# Side chains at the interface of a minibinder and a Clostridium DUF2977 protein

This site asks a binder to satisfy two kinds of chemistry at once. A long helical stretch of the target, a DUF2977 domain-containing protein from Clostridium, exposes leucines and alanines among glutamines. Nearby strands and loops offer a mix of charges and backbone groups. A binder has to cover the nonpolar surface without leaving buried polar groups short of partners.

Target sequence: MEEFKYKIYIKTDKNNCIIGVESDLTLEDTSGYIQIDEGIGDKYSHAQGNYFPRDKPLRDSQGRCNYKYVNNEVVELTDEEKESLFPIPVQQPTEQQILNAKLLQDNANMQLELEEQKKLNAQILLQIAGGSTNA

The starting design is a three-helix minibinder of 91 residues: SDEEEIKEIKALIKEYKKLKKLARRTFKEIIDVMVKIILGSGINLELGYEHLEELQEDEKNIKKRMEKVKRKLEKYSGKFGFDVDLVLLAV

Predicted starting complex, target first:
């Protein structure tokens, strides 16, 4: 009993840090990617969210890479490597930056709400049509 | 046979639903990264821009796959009498 196998591709930066992971479910152009694995199931079909462990995902909470690809192996970065490669700014945002970020977030939330409303309206319309034809 | 075609239709709708969920998650990640870039804090900016570019490419690829699934469903919509756009909005 075999299900469809999905190929897993990664993209690395100049320091061999893994900056992206993709499945061939959605990846059509593999230029610039390295195939590293294949398998069956949601780990592989939705690799960008599922391939790496939940407790050590591709990127940490500060957006830093957790993994590198060296010698054909996925290897975890040390804390020292992460601090050296991915310094985090310590400055505080200005009031203008905070406002701009809030406006972006509010706009995104309205788009998500609109899409949810379109879904609900479509469900209602399908229910009405089904009820009308199911005499 | 009609039974095989109905099974294919159900599989395509299920695939579209999964892709739509993935696209929504990717959109939320794009916004989260953009907020951090705008604030200039909580991430390395160079890595942030690289991450954003990757997420935007992911979103593009997911949407392309969703369109392919939609086109496959359109081949059945006349025979089985359903509105593809309405069905896909509802998932």
């Amino acid at each position: 009993m075999e299900e469809f196998k999905y190929k897993i591709y990664i993209k690395t930066d100049k320091n061999n840090c893994i900056i992206g992971v993709e499945s061939d479910l959605t990846l059509e152009d593999t230029s610039g990617y390295i195939q590293i694995d294949e398998g069956i199931g949601d780990k592989y079909s939705h690799a960008q969210g599922n391939y790496f462990p939940r407790d050590k995902p591709l990127r940490d909470s500060q957006g830093r890479c957790n993994y590198k690809y060296v010698n054909n192996e996925v290897v975890e970065l040390t804390d020292e490597e992460k601090e050296s490669l991915f310094p985090i700014p310590v400055q505080q945002p200005t009031e203008q930056q905070i406002l701009n970020a809030k406006l972006l977030q509010d706009n995104a939330n309205m788009q998500l709400e609109l899409e949810e409303q379109k879904k609900l309206n479509a469900q209602i319309l399908l229910q009405i049509a089904g009820g009308s034809t199911n005499a | 046979s009609d039974e095989e075609e109905i099974k294919e239709i159900k599989a395509l709708i299920k695939e579209y639903k999964k892709l739509k969920k993935l696209a929504r998650r990717t959109f939320k990640e794009i916004i989260d990264v953009m907020v951090k870039i705008i604030l200039g804090s909580g991430i390395n900016l160079e890595l942030g821009y690289e991450h954003l570019e990757e997420l935007q490419e992911d979103e593009k690829n997911i949407k392309k796959r969703m369109e392919k699934v939609k086109r496959k469903l359109e081949k059945y919509s006349g025979k089985f009498g359903f509105d593809v756009d309405l069905v896909l909005l509802a998932v």

All structures here, and all verdicts on whether a swap strengthens, weakens or maintains binding, come from computation rather than measurement. Each design is compared with the parent sequence, meaning the best one up to that point.

## The binder's loop and the target's helical stretch

N44P, in the loop after the binder's first helix, leaves predicted binding unchanged. Asn44 donates a hydrogen bond to the backbone of target Pro87. Proline cannot do that, and rests against target Phe86 and Ile88 instead. The polar and nonpolar contacts may be of similar worth, and the parent sequence keeps Asn44.

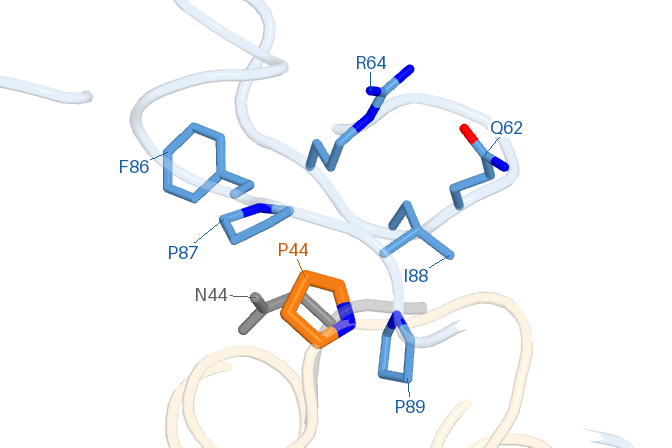
N44P near target Phe86, Pro87 and Ile88, with the old side chain in gray, the new one in orange and target residues in blue. The close-ups each come from a single predicted structure, whose polar contacts are dashed; the text follows the consensus of the predictions, so the two can differ.

K64Y with V87Y ranks level with the parent sequence. In the binder's second helix, Lys64 only grazes target Glu28, and tyrosine finds no lasting partner there. In the third helix, Tyr87 lies against target Leu126 just as valine does. The larger rings reach nothing new, and neither is carried forward.

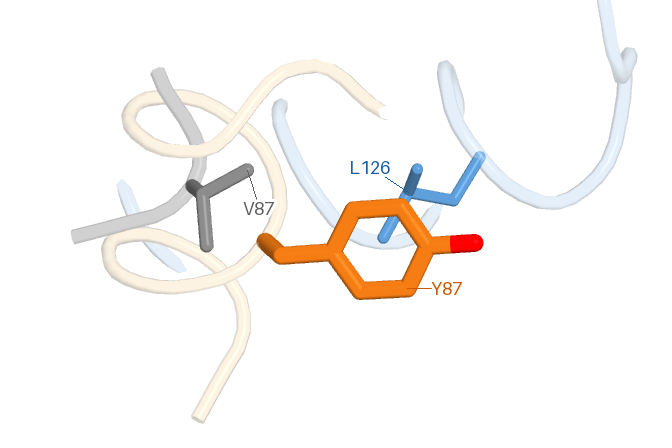
V87Y beside target Leu126.

The calculation has no preference between the parent sequence and L39I with L89A. Binder Leu39, late in the first helix, meets target Pro93, Ile98 and Ala101. Isoleucine gives up Ile98, while binder Ile31 picks up target Gln105. Position 89, in the third helix, skims the target as either leucine or alanine. The small changes may offset each other, and both leucines stay.

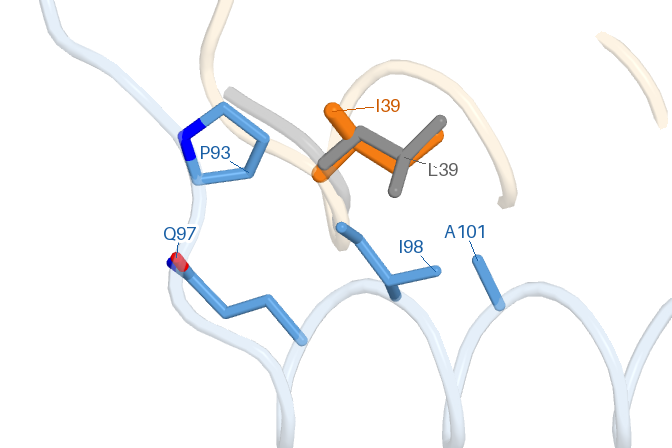
L39I with target Pro93, Gln97, Ile98 and Ala101.

L89M comes out even in the prediction. Where binder Leu89 brushes target Lys119 and Ala122, the longer, more flexible methionine settles against target Lys118 and Ala122. Firmer contact at this edge apparently counts for little, and the swap is not kept.

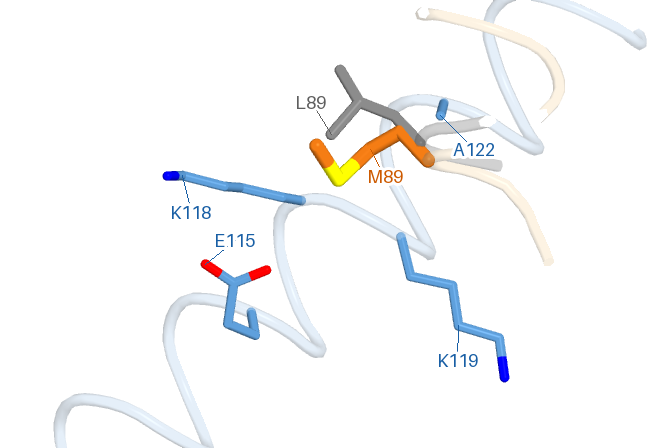
L89M near target Lys118, Lys119 and Ala122.

With E15Q and L86I together, predicted binding holds steady. Glu15, in the binder's first helix, has a marginal contact with target Leu25 that glutamine does not maintain. In the third helix, Ile86 covers the same target residues as Leu86: Ala122, Leu125 and Leu126. This nonpolar patch seems to accept either branching pattern, and the parent sequence stands.

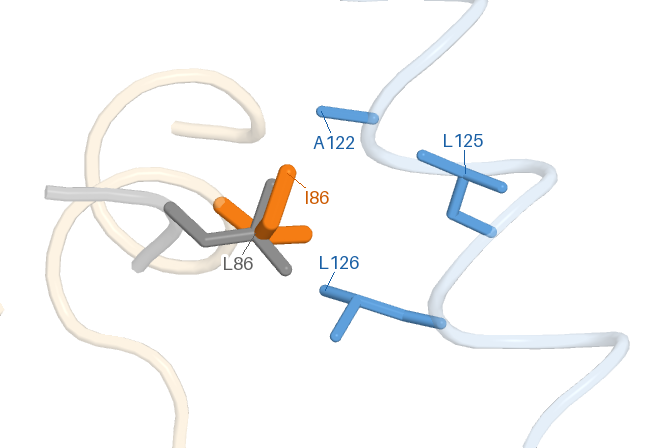
L86I against target Ala122, Leu125 and Leu126.

## Target Phe86 and the binder's first helix

L47F, in the binder's second helix, ranks neither better nor worse. Leu47 leans on target Phe86. Phenylalanine keeps that contact and extends to target Gly63 and Arg64, and binder Glu54 now lies against target Lys11. Covering more surface with a ring brings no evident return, so leucine remains.

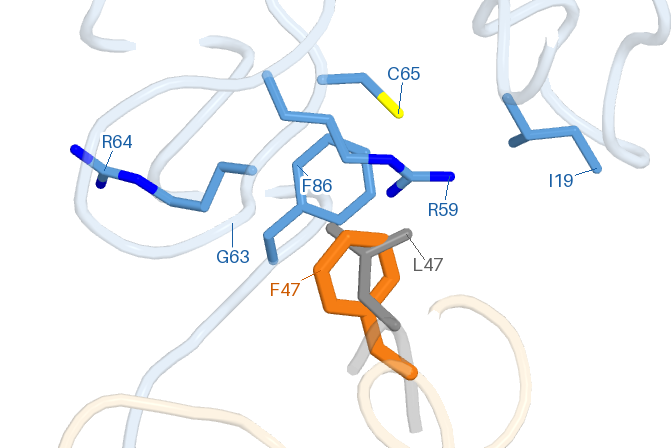
L47F among target Gly63, Arg64 and Phe86.

R24E with I38L, both in the first helix, gives an equivalent predicted binder. Position 24 touches target Leu112 with either charge, presumably through the carbon part of the side chain. Binder Ile38 sits among target Gln97, Asn100, Ala101 and Leu104, with a backbone hydrogen bond to Gln97. Leucine retains only Ala101 and Leu104, and the contacts do not explain why that costs nothing. Neither swap is adopted.

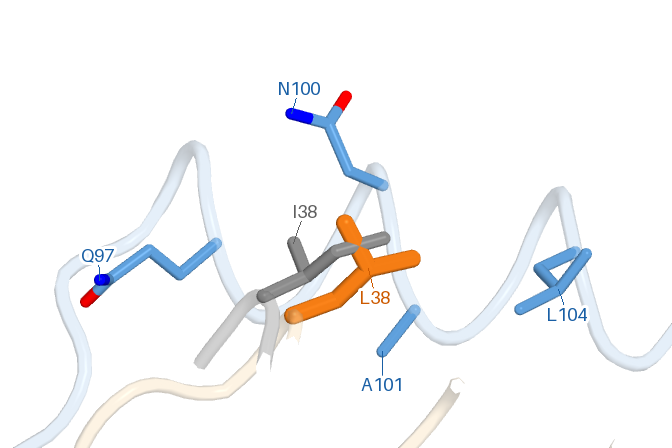
I38L with target Gln97, Asn100, Ala101 and Leu104.

The design carrying L19A and I43V ties with the parent sequence. Position 19, in the binder's first helix, trades a faint contact with target Thr26 for one with His46. In the loop, shortening Ile43 to valine loosens its contact with target Gln62, while binder Lys18 comes to rest on target Asp42. Neither trimmed side chain seems to bear much load, and the parent sequence is retained.

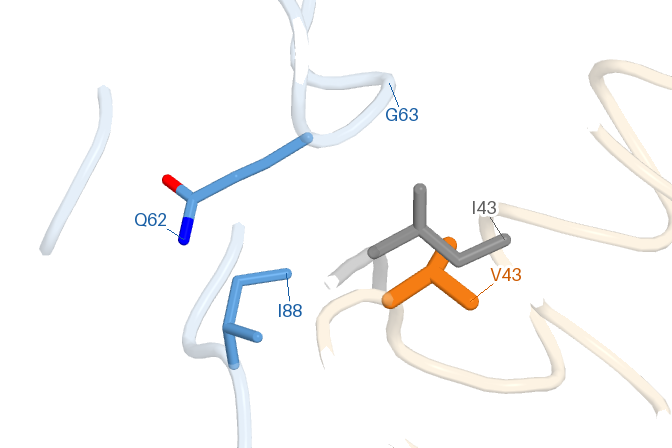
I43V near target Gln62, Gly63 and Ile88.

I31M makes no appreciable difference to the prediction. From the binder's first helix, Ile31 covers target Ala108. Methionine also reaches target Leu104, and binder Lys18 again meets target Asp42. Binder Met34 already covers Leu104 in the parent sequence, which may make the extra reach redundant. Isoleucine stays.

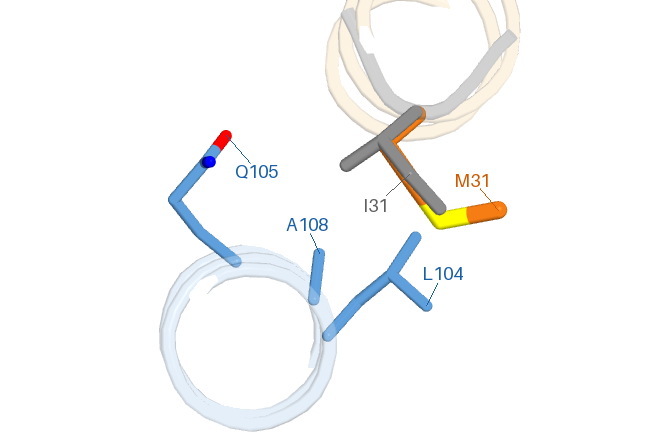
I31M facing target Leu104, Gln105 and Ala108.

## The binder's tail and the target's strands and loops

V87I with V91N preserves predicted binding. Binder Ile87 meets target Leu126, as valine and tyrosine do, and the terminal residue 91 is only in glancing contact with target Lys119 whether it is nonpolar or polar. The interface is essentially the same, and both valines remain.

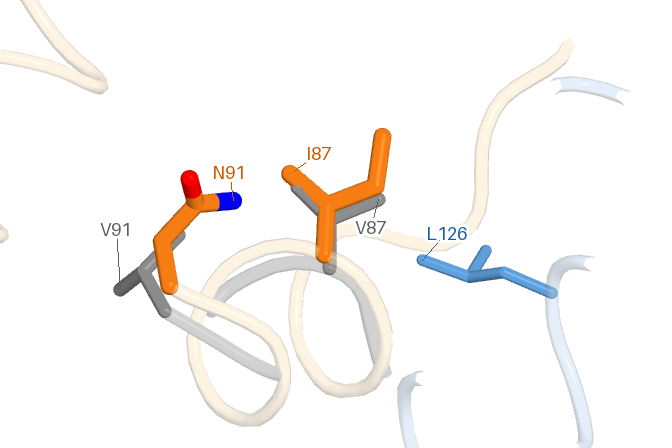
V87I and V91N, with target Leu126.

L47K is favored by the calculation. Binder Leu47 contacts only target Phe86. Lysine keeps that contact, adds target Cys65 and forms a salt bridge with target Asp13. One helical turn away, binder Glu50 gains contact with target Ile19 and a salt bridge to target Arg59. Lysine probably suits the spot because its carbon chain can stand in for leucine while its amine reaches an acid, which neither leucine nor phenylalanine can pair with. This design becomes the parent sequence.

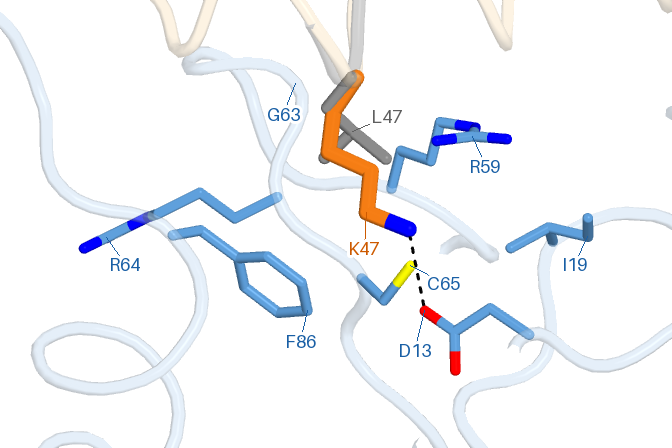
L47K with target Asp13, Arg59, Cys65 and Phe86.

R25E, in the binder's first helix, comes out behind in the prediction. Arg25 lies over target Gly49 and hydrogen-bonds to target Asn50, whereas glutamate holds no consistent contact. A shorter side chain that cannot donate hydrogen bonds is likely a poor substitute for arginine here, and Arg25 is kept.

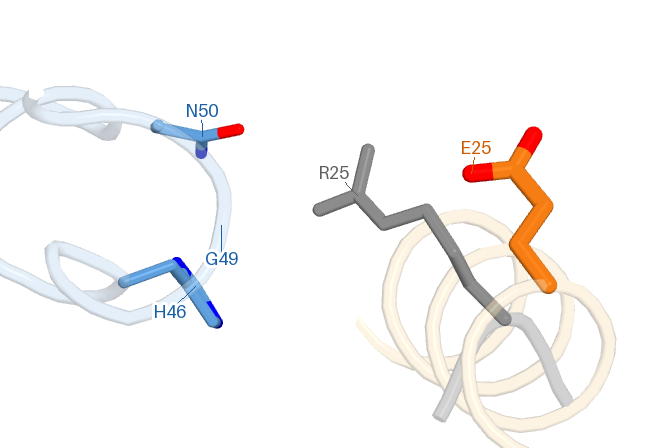
R25E near target His46, Gly49 and Asn50.

Predicted binding is reduced by I43L with E54Y. Binder residue 43 meets target Gln62 as either isomer. In the second helix, Glu54 is only loosely associated with the target, while tyrosine lies on target Gly20 and Glu22 and hydrogen-bonds to the backbone of Val21. Binder Asp58 and Arg65 also gain hydrogen bonds, to target Gln48 and the Leu25 backbone respectively. These added contacts do not account for the decline, which cannot be assigned to either swap alone. Both are dropped.

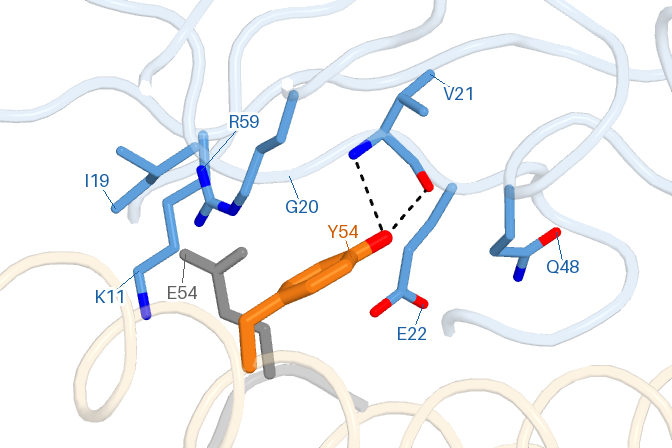
E54Y against target Gly20, Val21 and Glu22.

K47R makes a poorer predicted binder. Arginine retains the salt bridge to target Asp13 and the contact with Phe86, but loses target Cys65, and the bridge from binder Glu50 to target Arg59 disappears. Positive charge alone is therefore not enough at binder position 47. The broad guanidinium group may disturb an arrangement that accommodates the slimmer lysine, which stays.

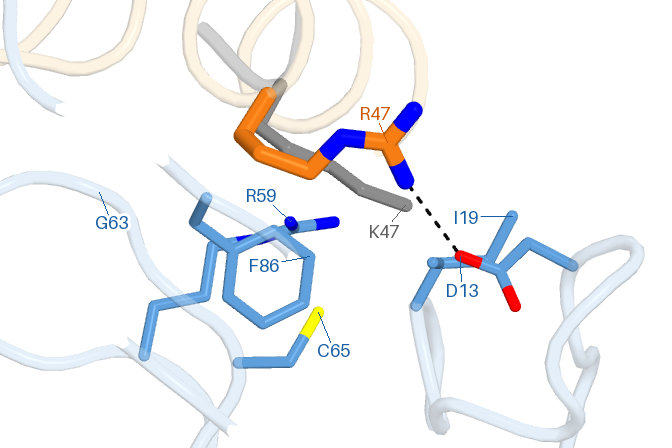
K47R with target Asp13, Arg59, Cys65 and Phe86.

G42F with V91A ranks worse. Gly42, in the binder's loop, passes lightly by target Gln62, Ile88 and Pro89, and phenylalanine finds no stable contact. Residue 91 still just grazes target Lys119. Elsewhere, binder Ile38 loses target Leu104 and binder Glu50 loses its bridge to target Arg59. The loop may need glycine's flexibility, although the paired swap leaves that unproven. The parent sequence keeps both residues.

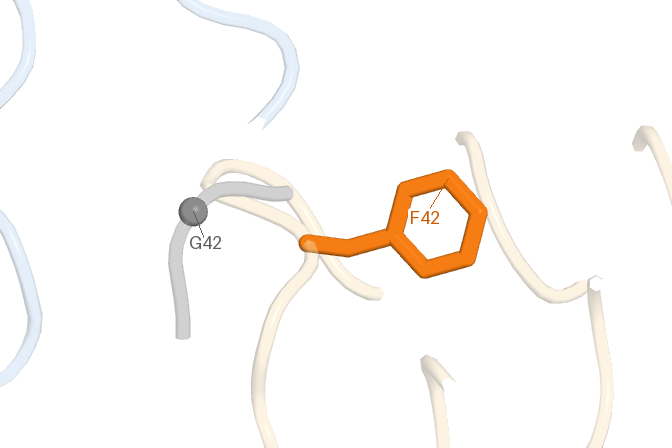
G42F, with the old binder laid onto the new pose and no target residue near enough to be drawn.

## Around target Arg59, Glu22 and Leu25

The calculation disfavors E50D. Binder Glu50 rests on target Ile19 and pairs with target Arg59. Aspartate has the same charge but is one carbon shorter, and sustains neither contact. Binder Lys18 and His51 gain hydrogen bonds to target His46 and Arg59 respectively, and binder Leu19 meets target Leu25, evidently without making up the loss. Reach appears to matter, and Glu50 remains.

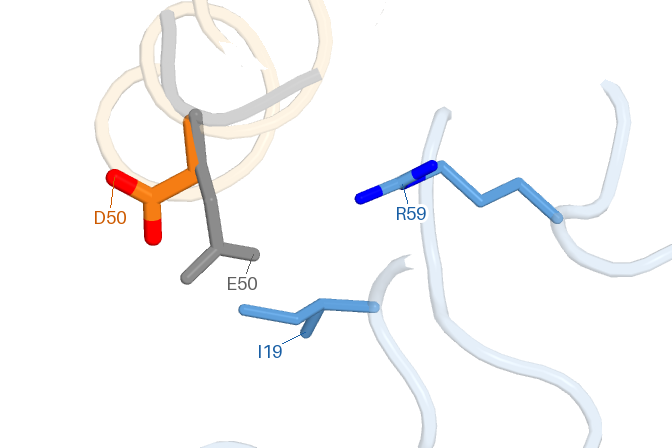
E50D beside target Ile19 and Arg59.

D58N with A90H performs on a par with the parent sequence in the calculation. Asp58, in the binder's second helix, touches target Gln48 but sits near the similarly negative target Glu22. Asparagine contacts both without that repulsion, and binder Asn61 gains a hydrogen bond to Glu22. However, binder Glu54 now approaches Glu22 and Gly20 on the target. In the third helix, His90 keeps target Gln123 and adds Leu126, but gives up Ala90's contact with target Ala122 and its backbone hydrogen bond to Gln123. Gains and losses may cancel, and the pair is not carried forward.

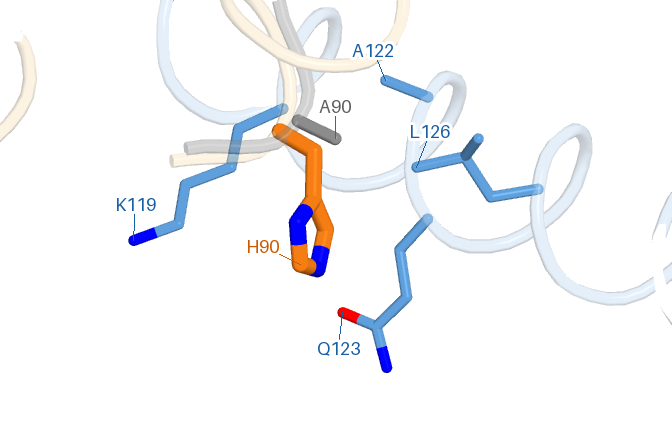
A90H near target Ala122, Gln123 and Leu126.

G40N with D58N comes out ahead in the prediction. Gly40, in the binder's loop, hydrogen-bonds to target Gln91 through its backbone. Asparagine keeps this and adds a side-chain bond, while binder Ser41 engages the backbone of target Gln91 and lies against Pro93. Asn58 again meets target Glu22 and Gln48 without aspartate's charge. On the other side of the balance, binder Ile43 loses target Gln62, and binder Lys47 sits close to the positive target Arg59. A better-anchored loop and reduced repulsion could both contribute, since neither swap is tested alone. This design becomes the parent sequence.

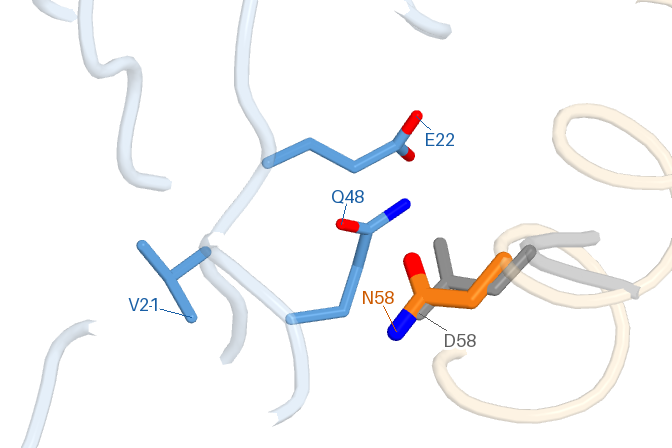
D58N with target Val21, Glu22 and Gln48.

L19I leaves the predicted ranking where it is. Binder Leu19 brushes target Leu25, Thr26 and His46, and isoleucine sits more firmly on Leu25. Binder Leu22 and Phe27 gain contacts with target Gln48 and Gln111 respectively, and binder Lys47 moves clear of target Arg59. Against that, binder Lys18 loses a salt bridge to target Asp42, binder Arg25 loses a hydrogen bond to the target Gly49 backbone, and binder Glu54 nears the acidic target Glu22. These shifts plausibly balance, and leucine stays.

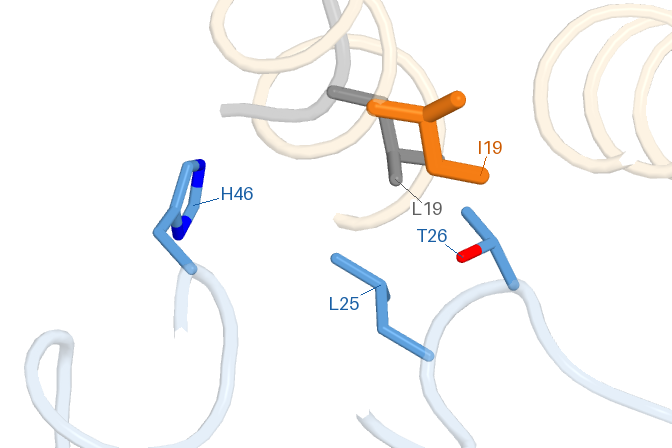
L19I near target Leu25, Thr26 and His46.

## The interface as a whole

The best design carries G40N, L47K and D58N. It is a far better predicted binder than the starting design, and its interface is modelled with confidence.

Final sequence: SDEEEIKEIKALIKEYKKLKKLARRTFKEIIDVMVKIILNSGINLEKGYEHLEELQENEKNIKKRMEKVKRKLEKYSGKFGFDVDLVLLAV

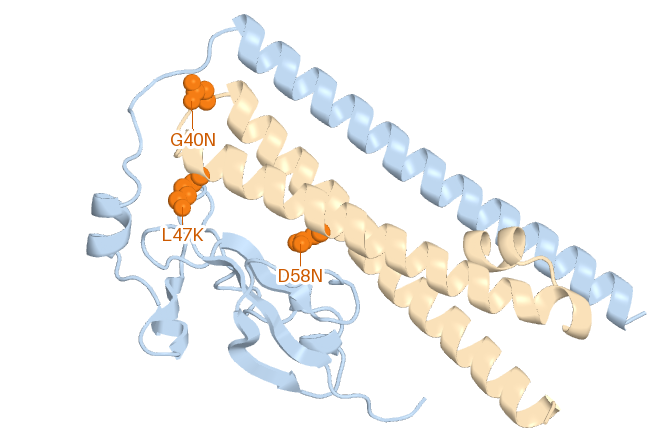
The whole final complex, with the target in pale blue, the binder in pale orange and the side chains that differ from the start as orange spheres.

Along the target's helical stretch, the predictions favor keeping a nonpolar cover. Binder Phe27, Ile31, Met34, Ile38 and Leu39 span the target from Pro93 to Leu112, and binder Leu86 and Ala90 cover the region from Ala122 to Leu126. Similar or larger nonpolar side chains are tolerated at several positions along this stretch, but bring no predicted gain.

The calculation is more selective on the target's polar face. It favors lysine at binder position 47, lying along target Cys65 and Phe86 and pairing with Asp13. It favors glutamate at binder position 50, long enough to reach target Arg59, and arginine at binder position 25, facing target Gly49 and Asn50. As a pair, it also favors asparagines at binder positions 40 and 58, the first bonding to target Gln91 and the second neutral beside target Glu22.

The predictions argue against arginine at binder position 47, aspartate at 50 and glutamate at 25. Aromatic rings at binder positions 42 and 54 are also suspect, though each appears only alongside another swap. On this face of the target, what the predictions favor is a side chain whose length and shape, as well as its charge, match its partner.